# Nanobody mutants against a Lactobacillales HMA domain-containing protein

The target was an HMA domain-containing protein from Lactobacillales.

Target sequence: MQKILAEVKDMYCYHCEEDIVEALEKIDGVLLAGADFKHNRLVLAYDEKRFSKTQLSDIVTSVGFTVTRVLEKP

Starting nanobody (VHH), numbered sequentially along the chain: QVQLVEYGGGSVQAGGYLRLSCVASGSISSINTMGWYRQAPGKERELVASIRRGGGPFYADSVKGRFTISRDNAKNTVYLQMNSLKPEDTAVYYCAALSGGREVDFYWGQGTQVTVSS

Backbone model:
Amino acid sequence: MQKILAEVKDMYCYHCEEDIVEALEKIDGVLLAGADFKHNRLVLAYDEKRFSKTQLSDIVTSVGFTVTRVLEKP
Amino acid sequence: QVQLVEYGGGSVQAGGYLRLSCVASGSISSINTMGWYRQAPGKERELVASIRRGGGPFYADSVKGRFTISRDNAKNTVYLQMNSLKPEDTAVYYCAALSGGREVDFYWGQGTQVTVSS
Repeated sequence: MQKILAEVKDMYCYHCEEDIVEALEKIDGVLLAGADFKHNRLVLAYDEKRFSKTQLSDIVTSVGFTVTRVLEKP
Repeated sequence: QVQLVEYGGGSVQAGGYLRLSCVASGSISSINTMGWYRQAPGKERELVASIRRGGGPFYADSVKGRFTISRDNAKNTVYLQMNSLKPEDTAVYYCAALSGGREVDFYWGQGTQVTVSS
């Protein structure tokens, strides 16, 4: 199990948070996701056997936002 | 650290209901999302429902319309109301939480058994 903190550009409202988190929690291997638009942060826990962190940017882009930085967490 | 303790599991007949609760304690101010997973024998854990701080719930398709997740932030508790239970709902149910502050951490509870007899 791995954890990520990511920065997401132009996330300005709770609706933005809902769109991103819903898209992530549908994906096999994502355990839970959270977002905080006030700090442009996205957090998730995932199973690295079924989800790769390179998928994160694609998923976020698919709902209209951009990942600008990824920080892996221990 | 965050500790999660599940309550409310048990055995019921098909068509019955149960209500699970999960109480969070410890360093809980950073918890963003809480949810419920389940694991049936021989199967992988699957997300059943989740709820963010201040956000609406998410449900797996298999439980929509039958299960309701809710959250009482004053009691640091998440609930799962399970109605119209089916034998296919038989599993160990786990509470889960994701923190989203300075530290990103993921926590599991110990699990509670739910058994639905036909």

All structures here were predicted, and each mutation's effect came from comparing computed interfaces, not from measurement.

## CDR1 and CDR2 around target Leu32

The first mutant, p.Met34Val, was predicted to bind far worse than its parent, the starting nanobody. Met34 in the binder's CDR1 had no consistent contact with the target, and with valine there the nanobody could not be placed on the target with confidence. The contacts did not explain the loss. This position usually points into the core of a nanobody, so a shorter, branched side chain may have undermined the support for CDR1.

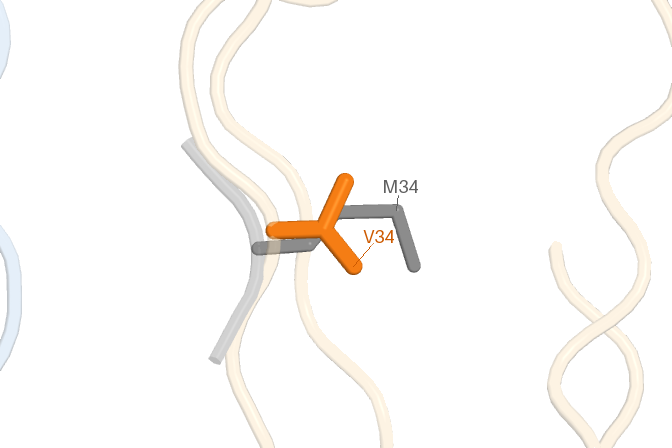
Binder mutation p.Met34Val, with the old side chain in gray and the new one in orange; target residues, blue in the close-ups, were too distant to be drawn here. Only one of the repeated predictions is pictured each time, with dashes for its possible hydrogen bonds; the text counts only contacts that most of the models share.

In CDR2, p.Ser50Thr was predicted to weaken binding. The parent's Ser50 formed a hydrogen bond with Glu25 on a target helix, whereas the mutant had no reliable binding orientation. Threonine keeps the hydroxyl but adds a methyl group, which suggested that the site had little room for extra bulk or needed the hydroxyl at a particular angle.

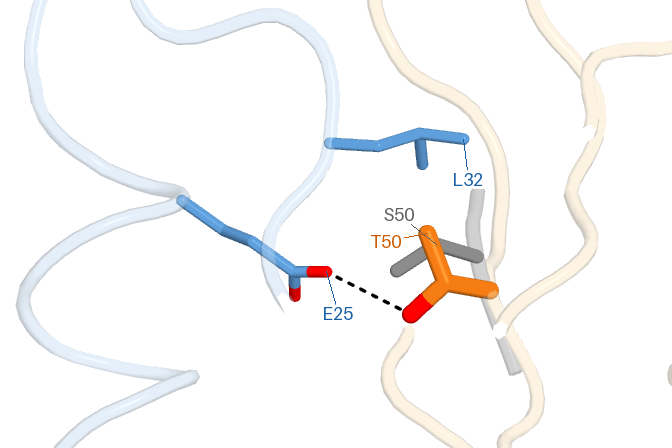
Binder mutation p.Ser50Thr beside target Glu25 and Leu32.

With p.Gly35Trp, the nanobody was predicted to bind much worse. Gly35 in CDR1 had only grazed target Leu32, and the tryptophan mutant yielded no convincing complex. Glycine has no side chain, and a large indole ring probably could not fit in its place without displacing the target strand or neighboring binder residues.

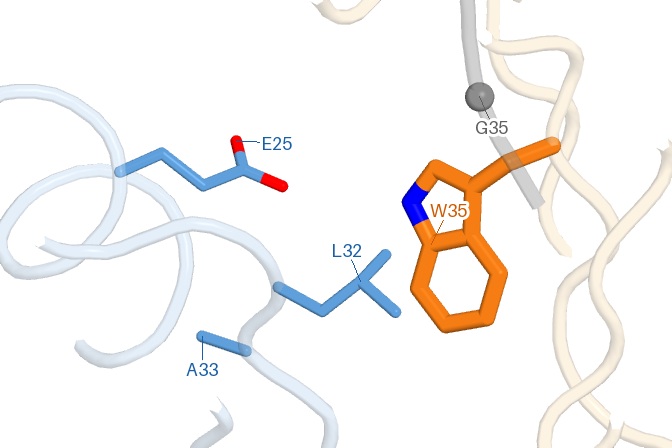
Binder mutation p.Gly35Trp with target Glu25, Leu32 and Ala33.

The double mutant p.Asn32Ser/p.Ser50Ala was predicted to bind worse, so the starting nanobody remained the parent. Binder Asn32 had rested against target Gly34 and hydrogen-bonded to the backbone of target Ala35. The mutant docked differently, with its Ser32 against target Leu32. Its Ala50, lacking the hydroxyl that had bonded to target Glu25, just brushed target Leu31. Losing these polar anchors may have let the binder move, but the cost could not be assigned to either mutation alone.

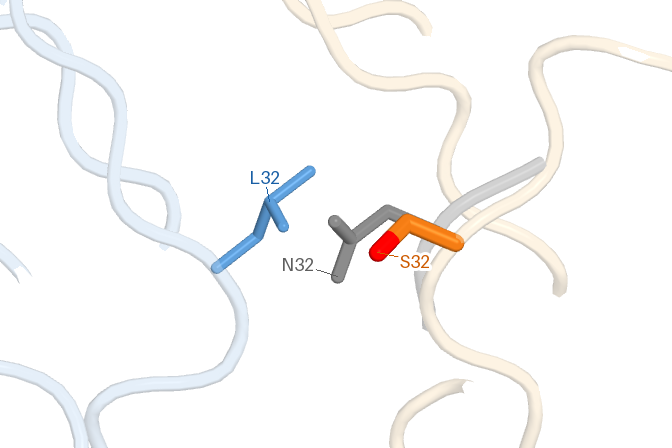
Binder mutation p.Asn32Ser near target Leu32, with the old binder superimposed on the new pose.

## The CDR loops along the target's strands and helix

The CDR3 mutation p.Arg102Gly was predicted to strengthen binding, and this mutant became the parent. Binder Arg102 had made only glancing contact with target Lys73, and Gly102 made similarly faint contact with target Leu5 and Glu72. These contacts were too slight to explain the gain. Removing a positive charge near a lysine may have relieved repulsion, or glycine may have let the loop turn more easily.

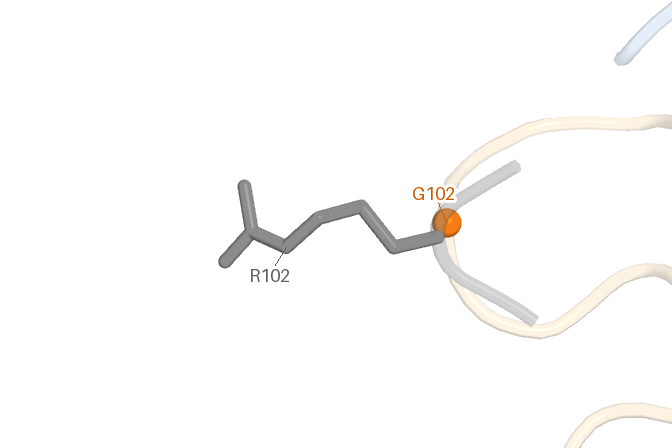
Binder mutation p.Arg102Gly, with no target residue near enough to be drawn.

Against this new parent, p.Leu98Glu/p.Gly100Leu was predicted to bind far worse. Binder Leu98 had nestled among target Leu32, Ala33, Val43 and Leu44, a hydrophobic patch on the strands, while binder Gly100 lay at the edge of target Val43. The mutant could not be docked reliably. Burying a carboxylate in a nonpolar patch is costly and was a plausible cause, although the added leucine could also have crowded or stiffened the loop.

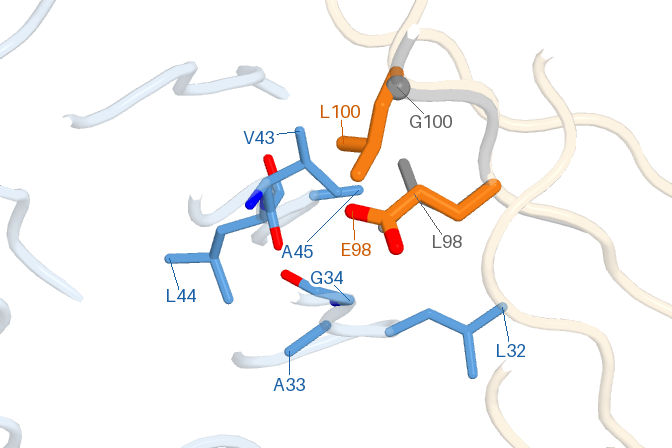
Binder mutations p.Leu98Glu/p.Gly100Leu superimposed on the parent's pose, with target Leu32, Ala33, Gly34, Val43, Leu44 and Ala45.

The mutant p.Asn32Tyr/p.Arg52Gln was predicted to bind better, and both mutations were carried forward. In CDR1, Tyr32 gave up the asparagine's hydrogen bond to the target backbone but spread across target Gly34, Ala35, Asp36 and Val43. In CDR2, Arg52 had lain against target Glu17, Glu18 and Val21 and formed a salt bridge with Glu17. Gln52 still touched Glu17 and Val21, without the bridge. Binder Thr33 also lost its packing against target Leu32.

The broad face of the aromatic ring may have outweighed the lost polar bonds, particularly as exposed salt bridges often contribute little. Neither mutation was tried alone, however, so the gain belonged to the pair.

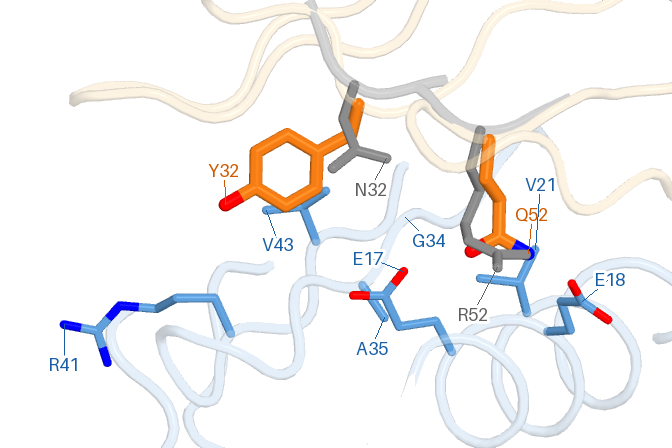
Binder mutations p.Asn32Tyr/p.Arg52Gln with target Glu17, Glu18, Val21, Gly34, Ala35, Arg41 and Val43.

Predicted binding was essentially unchanged by p.Gly101Asp, which was not kept. Neither glycine nor aspartate at this CDR3 position made a lasting contact with the target. The new charge probably faced solvent, where it had little to gain or lose.

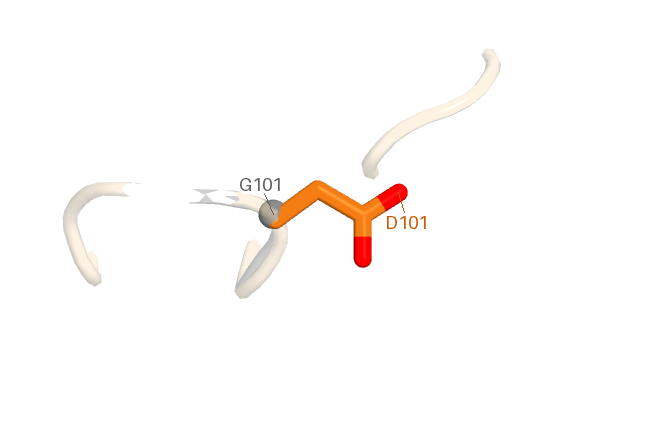
Binder mutation p.Gly101Asp, with no target residue within drawing range.

In CDR1, p.Thr33Pro was predicted to weaken binding. Binder Thr33 had hydrogen-bonded to the backbone of target Ala33, and proline replaced that bond with packing against target Leu32, Ala33 and Gly34. Nearby, binder Tyr32 reached target Arg41, and binder Gln52 left target Glu17 to bond with the backbone of target Ala33 and Ala35. Binder Leu98 lost contact with target Ala33.

Proline has neither a backbone NH nor a hydroxyl, so it is a poor partner for the exposed backbone of a strand. The added contacts apparently did not make up for the threonine's bond or for the constraint on the loop.

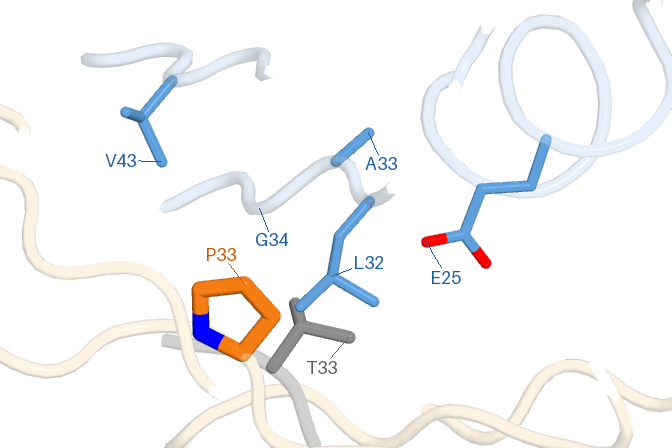
Binder mutation p.Thr33Pro with target Glu25, Leu32, Ala33, Gly34 and Val43.

The CDR2 mutant p.Gly54Ala was predicted to bind about as well as the parent, which stayed in place. Binder Gly54 had skimmed target Tyr14, and the alanine methyl group settled against that residue. The added contact was presumably too small or too exposed to matter.

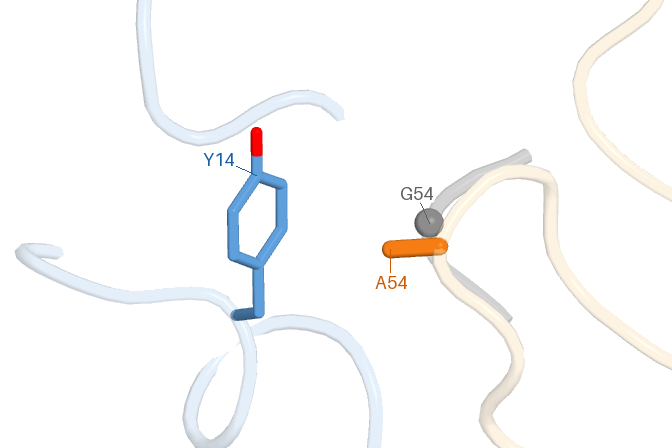
Binder mutation p.Gly54Ala next to target Tyr14.

## CDR3 at the hydrophobic strand patch

The mutation p.Leu98Pro was predicted to weaken binding severely. Where the binder's leucine had covered target Leu32, Ala33, Val43 and Leu44, proline left no dependable model of the complex. Although nonpolar, proline lacks leucine's reach and restricts the backbone, so it may have both uncovered the patch and distorted the base of CDR3.

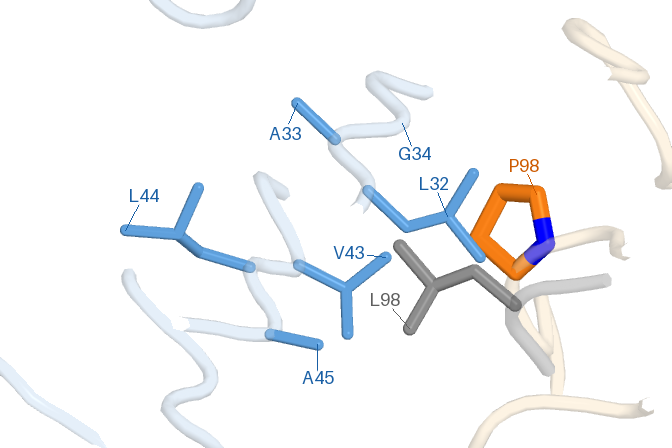
Binder mutation p.Leu98Pro with target Leu32, Ala33, Gly34, Val43, Leu44 and Ala45.

At the same position, p.Leu98Tyr was predicted to bind far worse than the parent. Tyr98 lay against target Gly34, Ala35 and Val43, away from most of the leucine's partners, and the whole binder shifted. Binder Tyr32 lost those same target residues and met target Glu17 instead. In the framework, Tyr37 gained contact with target Leu32, while binder Glu44 came close to the like charge of target Asp47.

The ring seemed too large for the leucine's place and appeared to displace binder Tyr32. Together, the glutamate, proline and tyrosine mutants suggested that this site needed leucine's shape as well as its hydrophobicity.

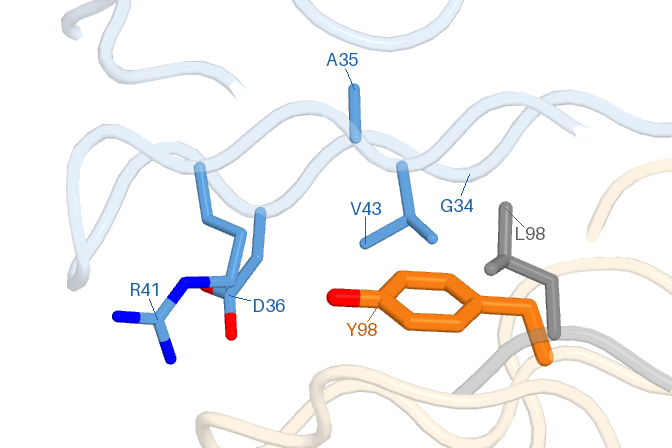
Binder mutation p.Leu98Tyr with target Gly34, Ala35, Asp36, Arg41 and Val43, the old binder superimposed on the new pose.

## The acidic helix and the rim at target Lys3 and Arg41

With p.Pro57Thr in CDR2, the nanobody was predicted to bind better, and this mutant became the parent. Pro57 had made no stable target contact, whereas Thr57 formed a backbone hydrogen bond with target Glu18 on the helix. Replacing proline frees a backbone NH and relaxes the chain, which may have allowed that bond.

Farther away, binder Tyr32 and the backbone of binder Gly102 gained hydrogen bonds to target Arg41, and the backbone of binder Val104 bonded to target Lys3. Packing was lost between binder Gln52 and target Glu17, and between binder Val104 and target Leu5.

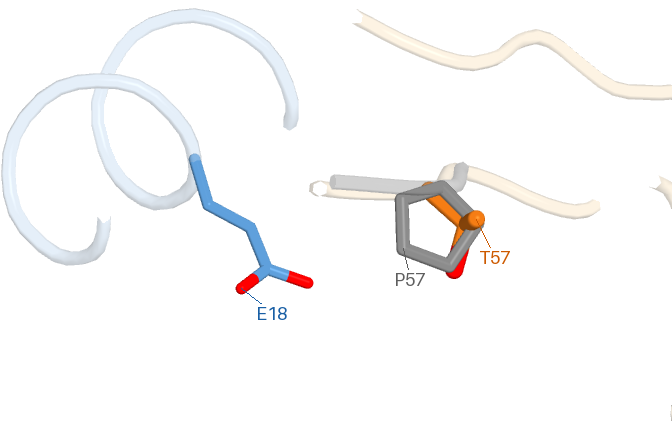
Binder mutation p.Pro57Thr beside target Glu18.

The CDR3 mutation p.Asp105Ser made no clear difference to predicted binding and was not retained. Binder Asp105 had formed a salt bridge with target Lys3, which serine hardly reached. The hydrogen bonds from binder Tyr32, Gly100 and Gly102 to target Arg41 also disappeared, while binder Val104 regained target Leu5. These polar contacts seemed to add little, perhaps because water competed for them.

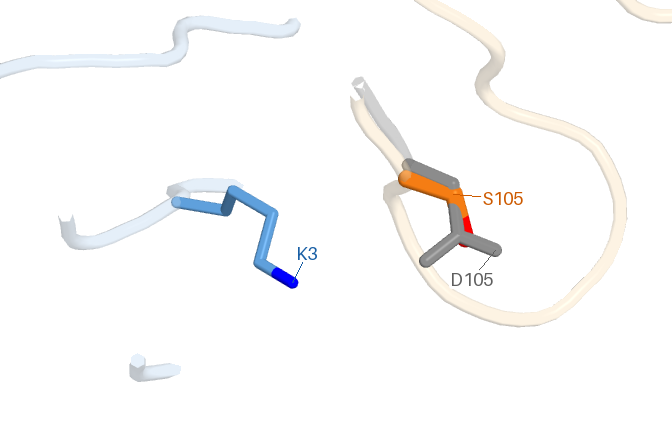
Binder mutation p.Asp105Ser beside target Lys3.

Together, p.Gly56Ser/p.Phe58Val in CDR2 were predicted to weaken binding. Binder Phe58 had stretched along target Glu22, Glu25 and Lys26, whereas the smaller valine touched target Val21 and Glu22. Ser56 pressed against target Glu18, which the glycine had only brushed. Binder Thr33 regained target Leu32, and binder Gly102 lost its bond to target Arg41.

An aromatic ring can cover the nonpolar stems of glutamate and lysine side chains, so reduced coverage of the helix was a plausible cause. A cost from replacing the flexible glycine could not be excluded.

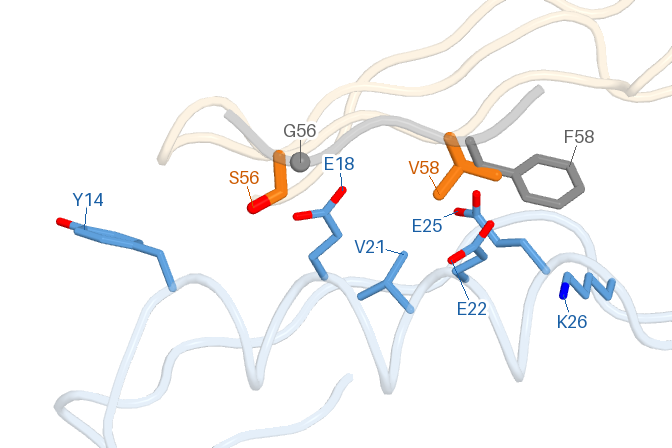
Binder mutations p.Gly56Ser/p.Phe58Val with target Tyr14, Glu18, Val21, Glu22, Glu25 and Lys26.

The mutant p.Gly100Ser was predicted to bind much like the parent and was set aside. The backbone of binder Gly100 had bonded to target Arg41, while Ser100 made only light contact with target Leu5 and Val43. Binder Tyr32 and Gly102 also lost their bonds to Arg41, and binder Val104 traded its bond to target Lys3 for packing against target Leu5. This part of CDR3 appeared to have alternative arrangements of similar merit.

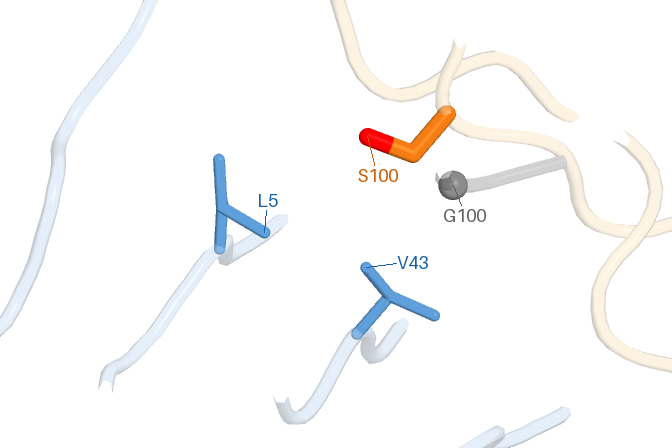
Binder mutation p.Gly100Ser with target Leu5 and Val43.

Combining p.Ser99Ala/p.Asp105Ser left predicted binding about the same, and the parent was kept. Binder Ser99 had been marginally in touch with target Val43, and alanine had no persistent partner. Ser105 again gave up the salt bridge with target Lys3. Binder Tyr32 lost contact with target Asp36, and both it and binder Gly100 lost their bonds to target Arg41. The result supported the view that the salt bridge was dispensable.

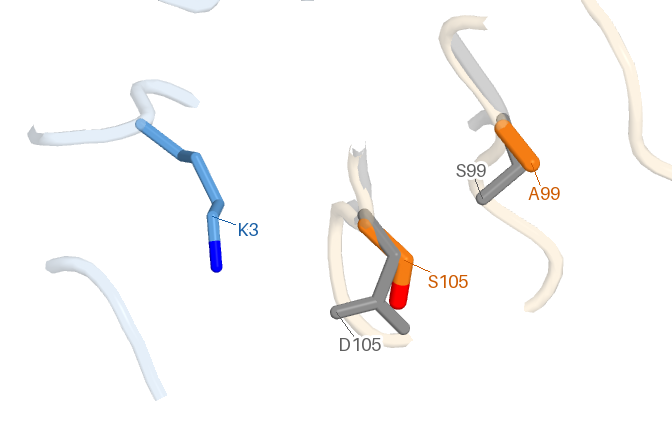
Binder mutations p.Ser99Ala/p.Asp105Ser with target Lys3.

In CDR1, p.Ile28Thr was predicted neither to strengthen nor to weaken binding appreciably, and it was not carried forward. Neither residue engaged the target consistently. Even so, the bonds from binder Tyr32, Gly100 and Gly102 to target Arg41 vanished, and binder Val104 regained target Leu5. That a mutation outside the interface could remove these bonds at no evident cost suggested that they were marginal features of the model.

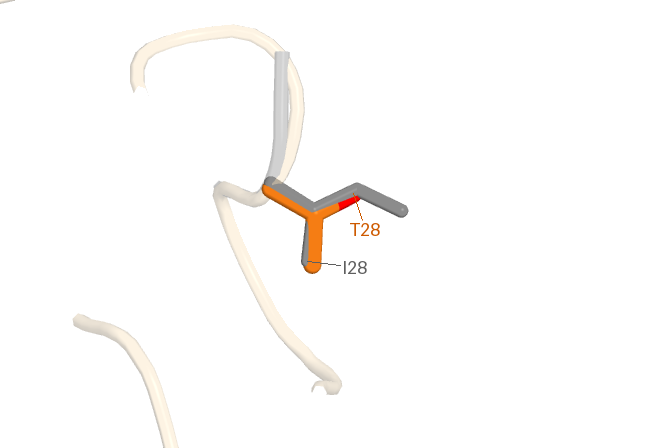
Binder mutation p.Ile28Thr, with no target residue close enough to appear.

## The whole interface

The best design carried p.Asn32Tyr/p.Arg52Gln/p.Pro57Thr/p.Arg102Gly. It was predicted to bind far better than the starting nanobody, and its interface was modelled with confidence.

Final sequence: QVQLVEYGGGSVQAGGYLRLSCVASGSISSIYTMGWYRQAPGKERELVASIQRGGGTFYADSVKGRFTISRDNAKNTVYLQMNSLKPEDTAVYYCAALSGGGEVDFYWGQGTQVTVSS

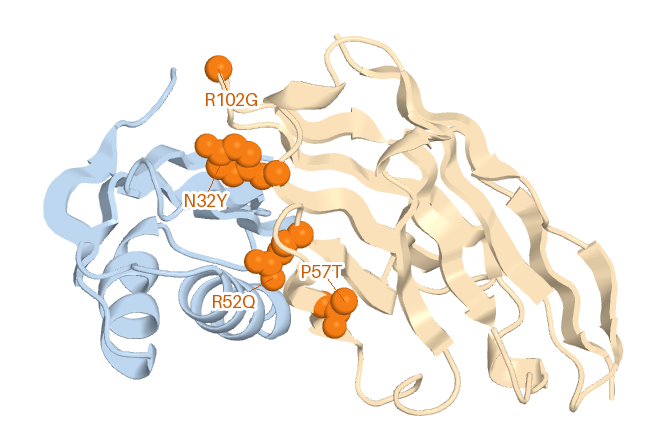
The whole final complex, with the target in pale blue, the binder in pale orange and the side chains that differ from the start as orange spheres.

The predictions favored a binder that covered the target's hydrophobic strands and the adjacent acidic helix together. On the strands, binder position 98 called for a medium-sized aliphatic side chain, with leucine fitting against target Leu32, Ala33, Val43 and Leu44. Binder Tyr37, Val104 and Phe106 extended this surface, although they were never mutated. In CDR1, the favored residues were Thr33, able to hydrogen-bond to the target backbone, and aromatic Tyr32, whose benefit was seen only together with neutral Gln52 in CDR2.

Along the helix, the predictions favored a small hydroxyl side chain at binder position 50 for target Glu25 and a backbone at binder position 57 free to bond with target Glu18. They probably also favored a broad aromatic ring at binder position 58. In CDR3, glycine was preferred to arginine at position 102, while the polar bonds to target Lys3 and Arg41 could be lost with little predicted effect.

The changes to avoid in the binder, by these predictions, were proline at 33 or 98, tyrosine and probably a charge at 98, added bulk at 35 or 50, and valine in place of the presumably buried Met34.